# A nanobody and its variants against the small subunit of exodeoxyribonuclease 7

The starting design is a 116-residue nanobody that finds no well-defined seat on its target, the small subunit of exodeoxyribonuclease 7 from Latilactobacillus sakei subsp. sakei.

Target: MAEKKLTFEENLAQLEVIVNELETGDVPLEKAMTAFQEGVKLSQTLEETLSQAEKTMAKVMADNGEEVPLDAEEQQ

Starting design: QLQLVESGGGLVQAGGSLRLSCTASGSAKRMGWFRQGPGKEREFVAVITSSGGATYYVDSVKGRFTISRDNAKNTLYLQMNSLKSEDTAVYYCAAPTLDGVTYVYWGKGTRVTVSS

Predicted complex (target, then binder):
Amino acid sequence: MAEKKLTFEENLAQLEVIVNELETGDVPLEKAMTAFQEGVKLSQTLEETLSQAEKTMAKVMADNGEEVPLDAEEQQ
Amino acid sequence: QLQLVESGGGLVQAGGSLRLSCTASGSAKRMGWFRQGPGKEREFVAVITSSGGATYYVDSVKGRFTISRDNAKNTLYLQMNSLKSEDTAVYYCAAPTLDGVTYVYWGKGTRVTVSS
């Protein structure tokens, strides 16, 4: 059976489950360390996915010739 | 290296219940259930942490399905209640590698058919 790559939302859900387990603190040290490593890797994967989505959006907007402020996602 | 075997699938009428089981050949960490409906891609259903202390469900099954595990028996369960025809699928038990986040260990699946 081929490995399964999850969607962005599914990966986010996996990360939330890992974080919740760590926050409860009711895990043996070795399991906590493994969960932390999994959480770091998922966080990096999510960050890369967001970065690629931002690049794709900027490219689409440039191709369309639209003036689109970035205030909807980045209003700060 | 980790072997997973599902059981408990079958034919059930809408509104009915089924309980799926998955026996692992050894200790597993995080485990999950996935399913593949006719003509669809394999999709996530539910996940449970190694300790059993935290769970997550896809929205379409929340309140109807319950994932649990018995670590003494190396067994993962999925209790499915209030079944709908859209729940018809092959259900897979799955686990990631010890250091990975990608699900790579899979059972052969157990078929669930929900008739209206």
């Amino acid at each position: 059976m081929a490995e399964k790559k999850l969607t962005f939302e599914e990966n986010l859900a996996q990360l939330e489950v890992i974080v919740n387990e760590l926050e409860t603190g009711d895990v043996p040290l070795e399991k906590a360390m493994t969960a932390f490593q999994e959480g770091v890797k998922l966080s990096q994967t999510l960050e890369e996915t967001l970065s690629q989505a931002e690049k794709t959006m900027a490219k689409v907007m440039a191709d369309n010739g639209e003036e689109v402020p970035l205030d909807a996602e980045e209003q700060q | 290296q980790l072997q997973l075997v599902e059981s408990g699938g079958g034919l059930v009428q809408a509104g009915g219940s089924l309980r799926l089981s998955c026996t692992a050949s050894g200790s597993a960490k995080r485990m999950g259930w996935f399913r593949q409906g006719p003509g669809k891609e394999r999709e996530f259903v539910a996940v449970i942490t190694s300790s059993g202390g935290a769970t997550y469900y896809v929205d379409s099954v929340k309140g109807r399905f319950t994932i649990s595990r018995d670590n003494a028996k190396n067994t993962l369960y999925l209790q499915m209640n209030s079944l709908k025809s859209e729940d018809t699928a092959v259900y897979y038990c799955a686990a990631p590698t010890l250091d990975g986040v990608t699900y790579v260990y899979w059972g052969k699946g157990t078929r669930v058919t929900v008739s209206s």

All structures and binding outcomes here are computed predictions, not measurements. Each mutant is made from, and compared with, the best design so far, called the incumbent. Changes are always in the binder, and numbering runs sequentially along each chain, without an antibody scheme.

## V47T + Y103L

V47T + Y103L is predicted to impair binding. Val47, at the edge of the binder's CDR2, becomes more polar, while Tyr103 in CDR3 loses its ring and hydroxyl. Neither design can be placed reliably on the target, so contacts cannot explain the loss.

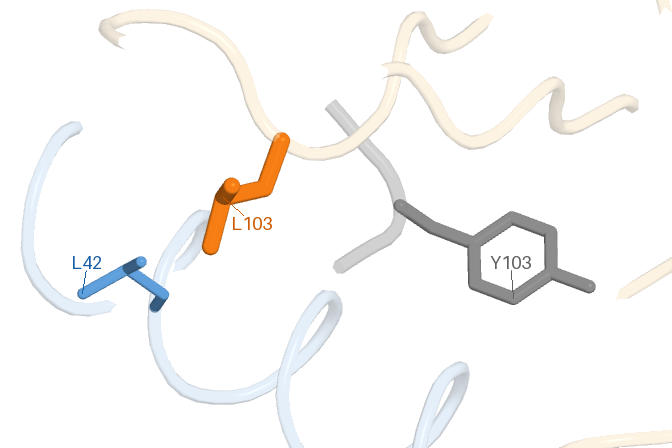
Y103L near target Leu42, with the old binder laid onto the new pose, the old side chain gray, the new one orange and target residues blue. These views use one predicted model apiece and draw its polar contacts as dashes; the discussion ignores those that don't recur across predictions.

## R30L + T49H

Carrying R30L + T49H, the binder is expected to attach less firmly. CDR1 loses a positive charge, and a small hydroxyl-bearing residue in CDR2 gives way to an imidazole ring. The pose remains uncertain, as does the share of each change.

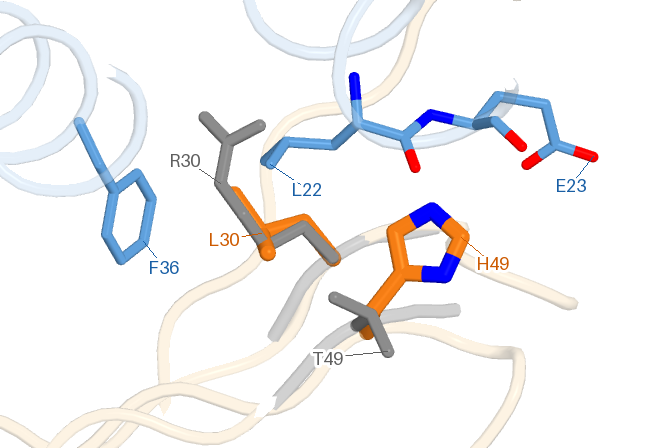
R30L + T49H with target Leu22, Glu23 and Phe36, the old binder overlaid on the new pose.

## Y56W + G100S

Set against the incumbent, Y56W + G100S ranks worse in predicted binding. It enlarges an aromatic residue just past CDR2 and replaces a flexible glycine in CDR3. There are again no dependable contacts to interpret, and the starting design stays.

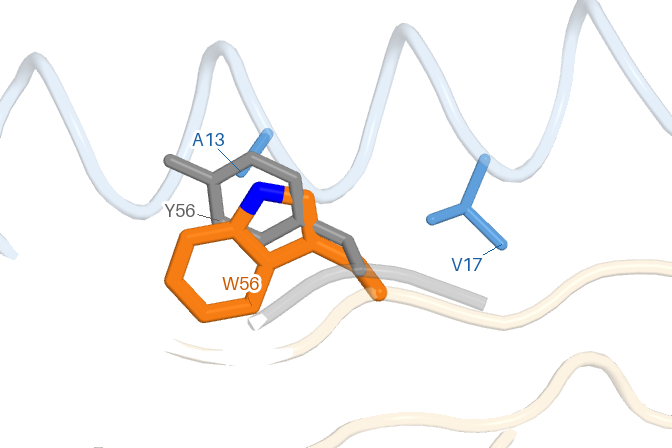
Y56W with target Ala13 and Val17.

## A28T + S50W

For A28T + S50W, the predicted consequence is better binding, and the complex now has a defined pose. In CDR2, Trp50 lies against target Val27, Pro28 and Lys31 and makes a backbone hydrogen bond to target Glu21. Thr28 in CDR1 only grazes Lys31.

A broad indole suits this patch, where a loop between target helices offers valine, proline and the nearby hydrocarbon stem of a lysine. Trp50 is therefore the likelier contributor, although the changes are not tested separately. Both are carried forward.

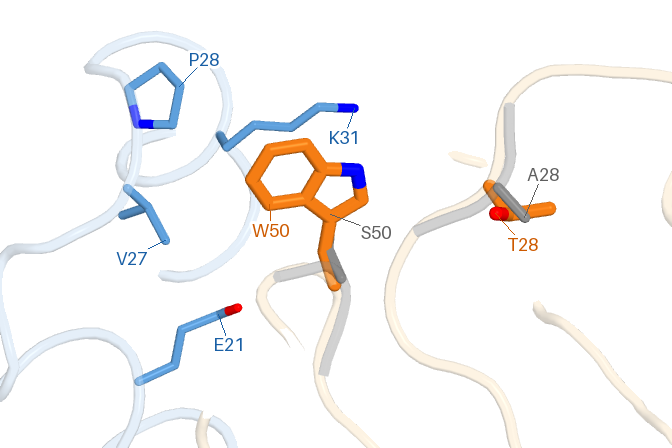
A28T + S50W with target Glu21, Val27, Pro28 and Lys31.

## R30V

The call on R30V is greatly weakened predicted binding. In the incumbent, Arg30 forms a hydrogen bond to target Gln14, rests against Gln14 and Ile18, and makes a salt bridge with Glu38. Valine has neither the reach nor the polar end to link these sites, and the mutant has no settled pose. This single change points directly to the importance of the arginine, which stays.

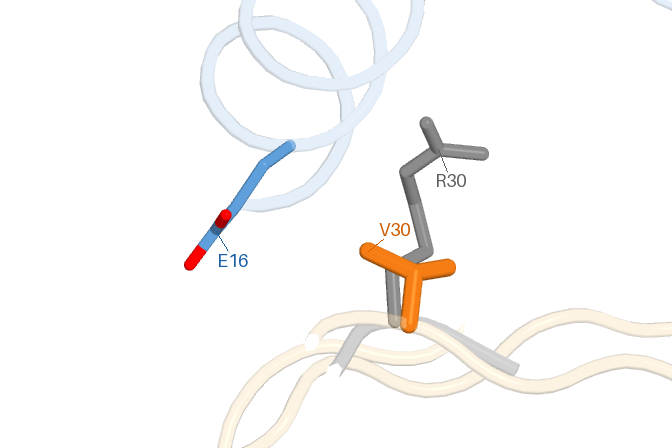
R30V with target Glu16, the old binder superimposed on the new pose.

## T49G + Y103E

With T49G + Y103E, modelled binding weakens. Binder Thr49 sits against target Val17 and Glu21 and hydrogen-bonds to the latter, whereas glycine scarcely reaches either. Binder Tyr103 covers target Leu6 and Gln14 and hydrogen-bonds to Gln14. Glu103 instead meets target Lys5 and comes close to the like charge of Glu3.

Binder Arg42 also loses its contacts with target Met1 and Lys4. Lost packing and charge repulsion may both contribute.

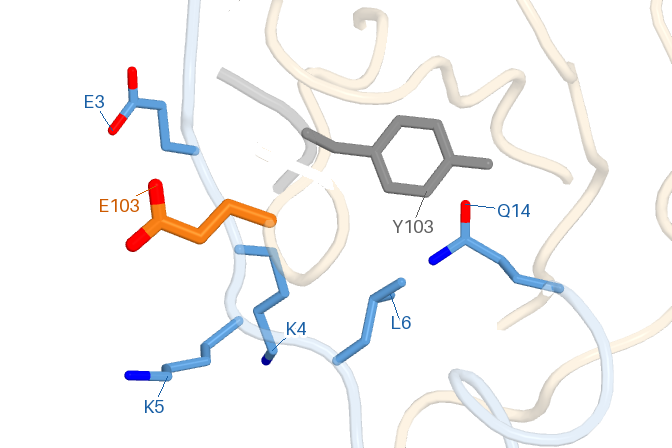
Y103E with target Glu3, Lys4, Lys5, Leu6 and Gln14.

## G100H + Y103W

G100H + Y103W is predicted to impair binding severely, and no reliable pose remains. Binder Gly100 only brushes target Glu38, but histidine there may crowd or reshape CDR3. Tryptophan keeps position 103 aromatic, yet its larger ring may not fit where tyrosine meets target Leu6 and Gln14. Either change could be responsible.

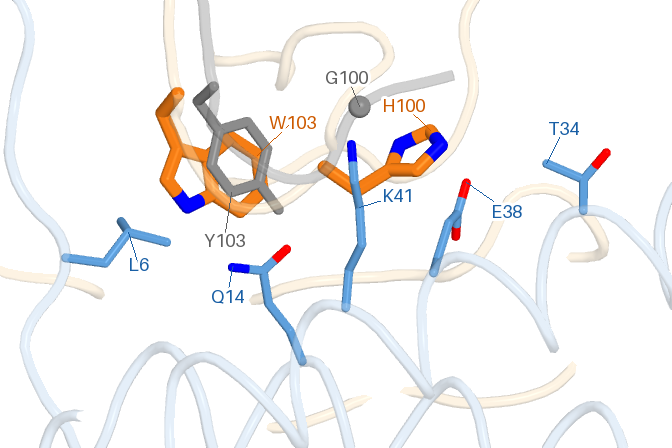
G100H + Y103W with target Leu6, Gln14, Thr34, Glu38 and Lys41.

## V47E

Carrying V47E, the binder is expected to attach far less firmly. Val47 nestles against target Gln14 and Val17, a helical turn apart, while the mutant cannot be placed with confidence. A likely reason is that glutamate pushes a longer, charged side chain into a snug contact, where it must shed water with little compensation.

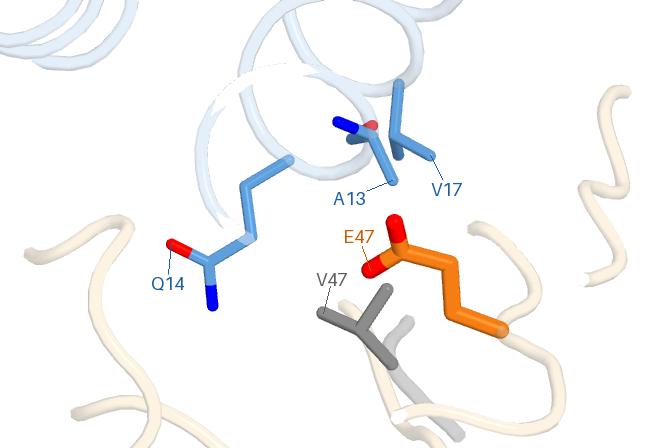
V47E with target Ala13, Gln14 and Val17.

## G53S + L98P

Compared with the incumbent, G53S + L98P ranks better in predicted binding. Gly53 in CDR2 has no consistent target contact, and Ser53 just reaches target Glu21 and Thr24. In CDR3, leucine and proline alike only skim target Thr34.

Such light contacts explain little. Both changes restrict backbone freedom, so they may help hold the loops in their binding shapes. The pair joins A28T + S50W in the incumbent.

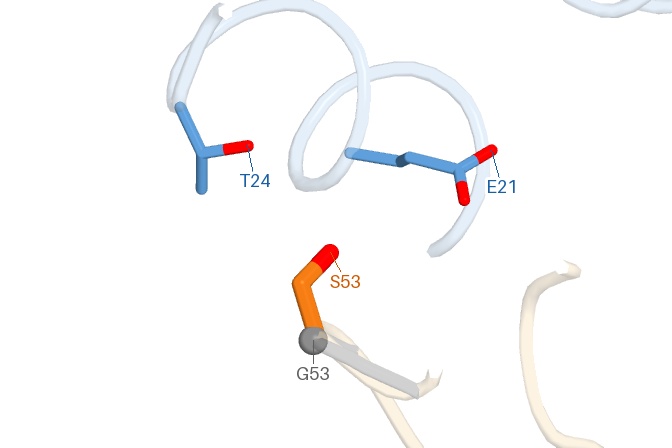
G53S with target Glu21 and Thr24.

## R30W + Y103T

For R30W + Y103T, the computed consequence is much worse binding, with no trustworthy pose. Tryptophan cannot reproduce the salt bridge from binder Arg30 to target Glu38. Threonine lacks the ring with which binder Tyr103 spans target Leu6 and Gln14 while its backbone bonds to that of Lys4. Both original residues hydrogen-bond to Gln14, so the mutant probably undermines that site twice over.

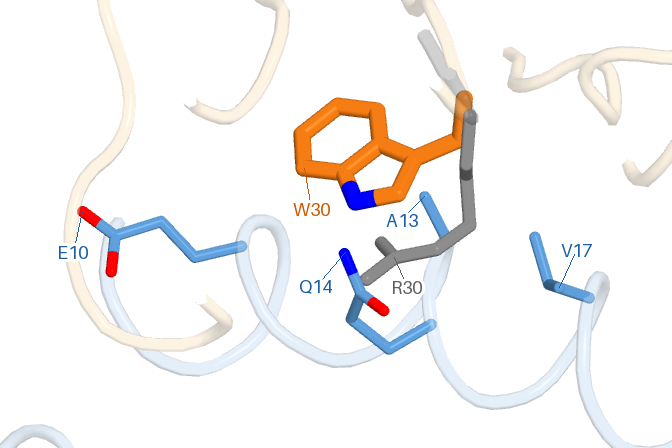
R30W with target Glu10, Ala13, Gln14 and Val17, the old binder laid onto the new pose.

## W50S + A54S

The prediction for W50S + A54S is sharply weakened binding. Ser50 hydrogen-bonds to target Lys31 but gives up the indole's packing against Val27, Pro28 and Lys31, along with the backbone bond to Glu21. Also in CDR2, Ser54 keeps alanine's contact with target Val17, bonds to its backbone and touches Glu21.

Elsewhere, binder Lys29 loses its salt bridge to target Glu38. The new hydrogen bonds apparently cannot make up for what is lost.

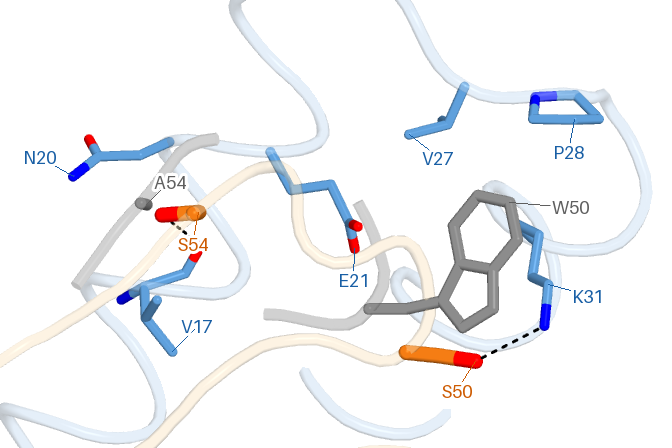
W50S + A54S with target Val17, Asn20, Glu21, Val27, Pro28 and Lys31.

## W50Y + A54Y

With W50Y + A54Y, predicted binding falls steeply and the pose becomes uncertain. Tyr50 offers a smaller ring to target Val27, Pro28 and Lys31, while Tyr54 adds bulk where alanine already meets target Val17. Crowding at position 54 could be enough to cause the loss, so whether position 50 tolerates tyrosine remains open.

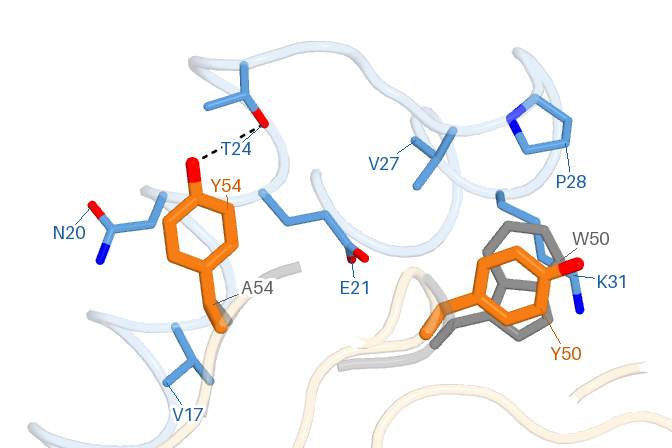
W50Y + A54Y with target Val17, Glu21, Val27, Pro28 and Lys31.

## V101L + Y103F

V101L + Y103F is predicted to impair binding greatly. In CDR3, Val101 lies against target Glu38, Lys41 and Leu42, whereas the longer leucine shifts along the helix to Leu42 and Thr45. Phe103 retains the backbone bond with target Lys4 and the contact with Leu6, but neither touches nor hydrogen-bonds to Gln14.

The missing hydroxyl is a plausible cause, though leucine may also displace the loop, and binder Val47 loses touch with target Val17. Even conservative changes can be costly here.

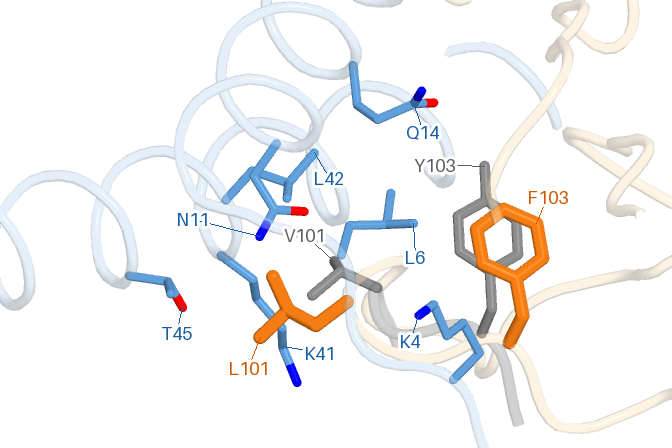
V101L + Y103F with target Lys4, Leu6, Gln14, Lys41, Leu42 and Thr45.

## G100E + V101E

Carrying G100E + V101E, the binder is expected to hold far less firmly. Gly100 lightly touches target Glu38 and Lys41, while Glu100 finds no steady partner. Glu101 still meets those residues, but loses valine's contact with Leu42 and brings its negative charge close to Glu38.

Repulsion and lost nonpolar packing probably outweigh a new salt bridge between binder Arg42 and target Glu10.

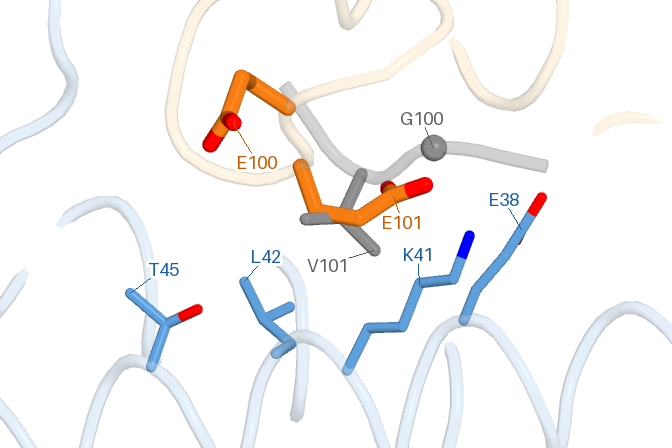
G100E + V101E with target Glu38, Lys41, Leu42 and Thr45.

## T97G

Set against the incumbent, T97G ranks better in predicted binding. Neither threonine nor glycine at this CDR3 position keeps a contact with the target, so the effect appears indirect. Binder Arg42 gains packing against target Lys4, and binder Thr102 against target Glu3. Meanwhile, binder Asp99 loses a backbone hydrogen bond to target Lys41, and binder Val101 leaves target Glu38.

Glycine may let the loop settle more comfortably, though this exchange of contacts does not by itself explain the gain. T97G is carried forward.

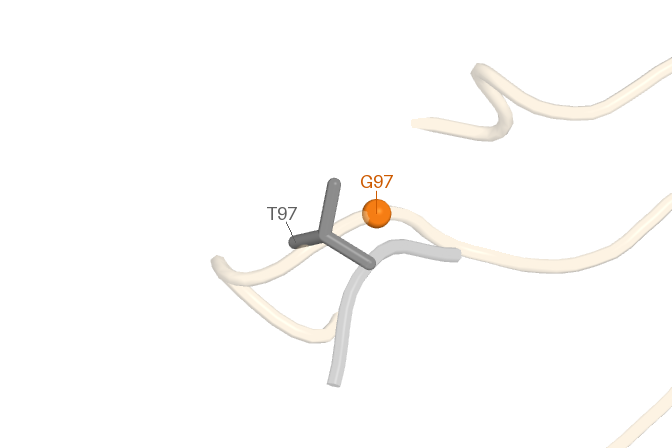
T97G, with no target residue near enough to be drawn.

## W50S + T102D

For W50S + T102D, the predicted consequence is much poorer binding. Ser50 again trades the indole's broad contact for a hydrogen bond to target Lys31. Binder Thr102 rests against target Glu3, whereas aspartate only grazes Lys5, perhaps because the two acids repel. Next door, binder Tyr103 loses its backbone bond with target Lys4. Both CDR2 and CDR3 are thus disturbed.

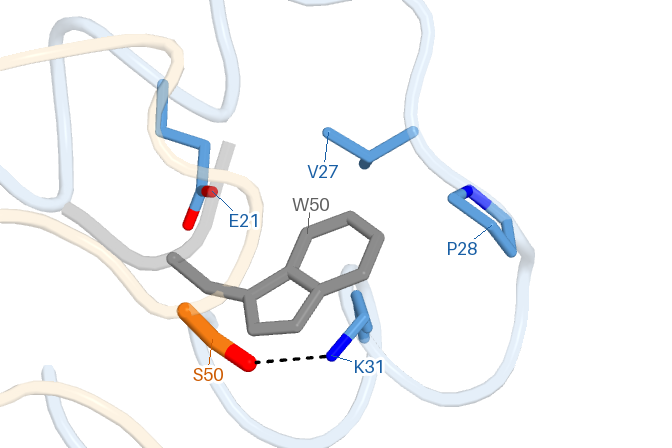
W50S with target Glu21, Val27, Pro28 and Lys31.

## V47E + Y56K

The call on V47E + Y56K is far weaker predicted binding, without a dependable pose. Binder Val47 and Tyr56 together cover target Ala13, Gln14 and Val17, an uncharged patch that seems ill suited to charged replacements. V47E alone is very damaging in an earlier incumbent, so it may suffice here, and the effect of Lys56 is unresolved.

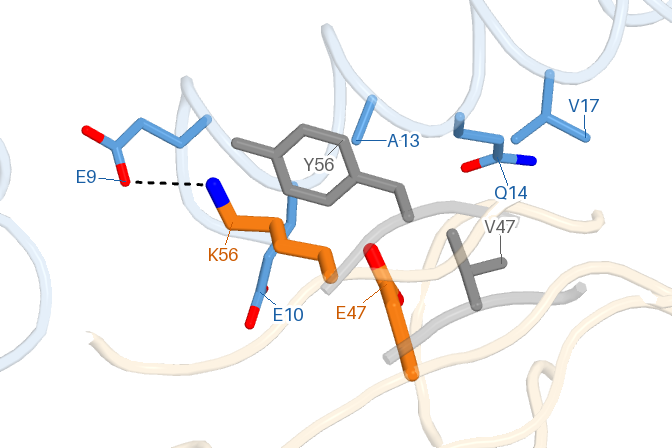
V47E + Y56K with target Glu9, Glu10, Ala13, Gln14 and Val17.

## W50S + Y103P

With W50S + Y103P, modelled binding weakens greatly and the binder has no clear placement. Serine removes the ring that covers target Val27, Pro28 and Lys31. Proline removes the ring facing target Leu6 and Gln14 and, lacking an amide hydrogen, may also disrupt the backbone pairing with target Lys4. The incumbent stays.

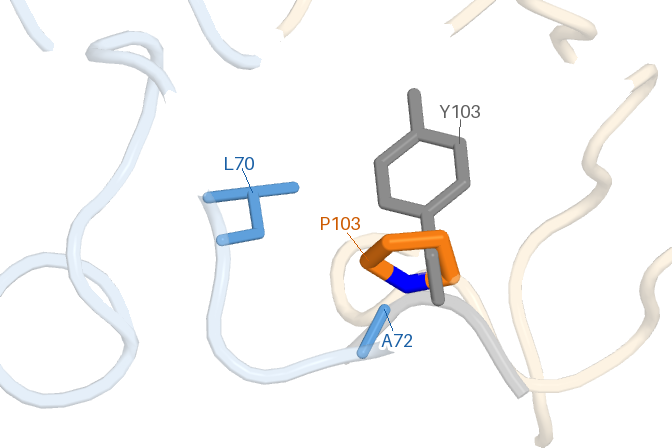
Y103P with target Leu70 and Ala72, the old binder overlaid on the new pose.

## A28T + S50W + G53S + T97G + L98P

The best design of the series combines these changes. It ranks far above the start in predicted binding, and its interface is modelled with confidence.

Final design: QLQLVESGGGLVQAGGSLRLSCTASGSTKRMGWFRQGPGKEREFVAVITWSGSATYYVDSVKGRFTISRDNAKNTLYLQMNSLKSEDTAVYYCAAPGPDGVTYVYWGKGTRVTVSS

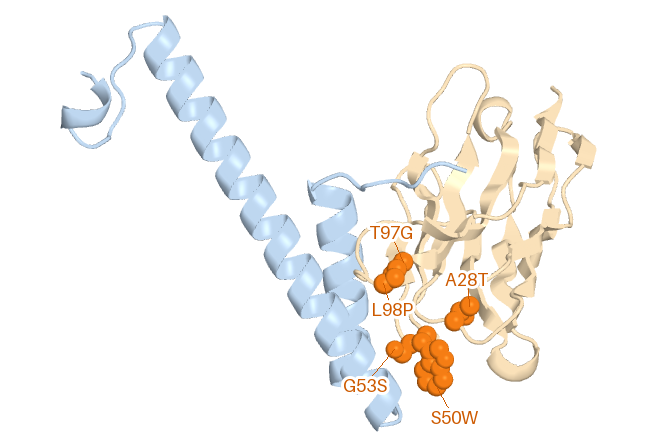
The whole final complex, with the target pale blue, the binder pale orange and side chains that differ from the start as orange spheres.

## What this target wants from a binder

The predictions favor a binder that covers the target's helical face from Glu10 to Glu21 and reaches the surfaces on either side. Single changes give the clearest support to binder Arg30, a long cation linking target Gln14, Ile18 and Glu38, and to binder Val47, a compact nonpolar residue against target Gln14 and Val17.

Paired changes suggest further preferences in the binder. Position 50 favors a broad aromatic, tryptophan, over target Val27, Pro28 and Lys31. Position 103 favors tyrosine, which combines packing against target Leu6 with a hydrogen bond to Gln14. Small residues suit positions 49 and 54 beside target Val17, as valine suits position 101 beside target Leu42. Binder Ser53, Gly97 and Pro98 have little or no target contact and may act through loop shape.

The predictions argue against glutamate at binder position 47, acidic residues at positions 101 to 103 near target Glu38 and Glu3, and trading broad packing for an isolated hydrogen bond.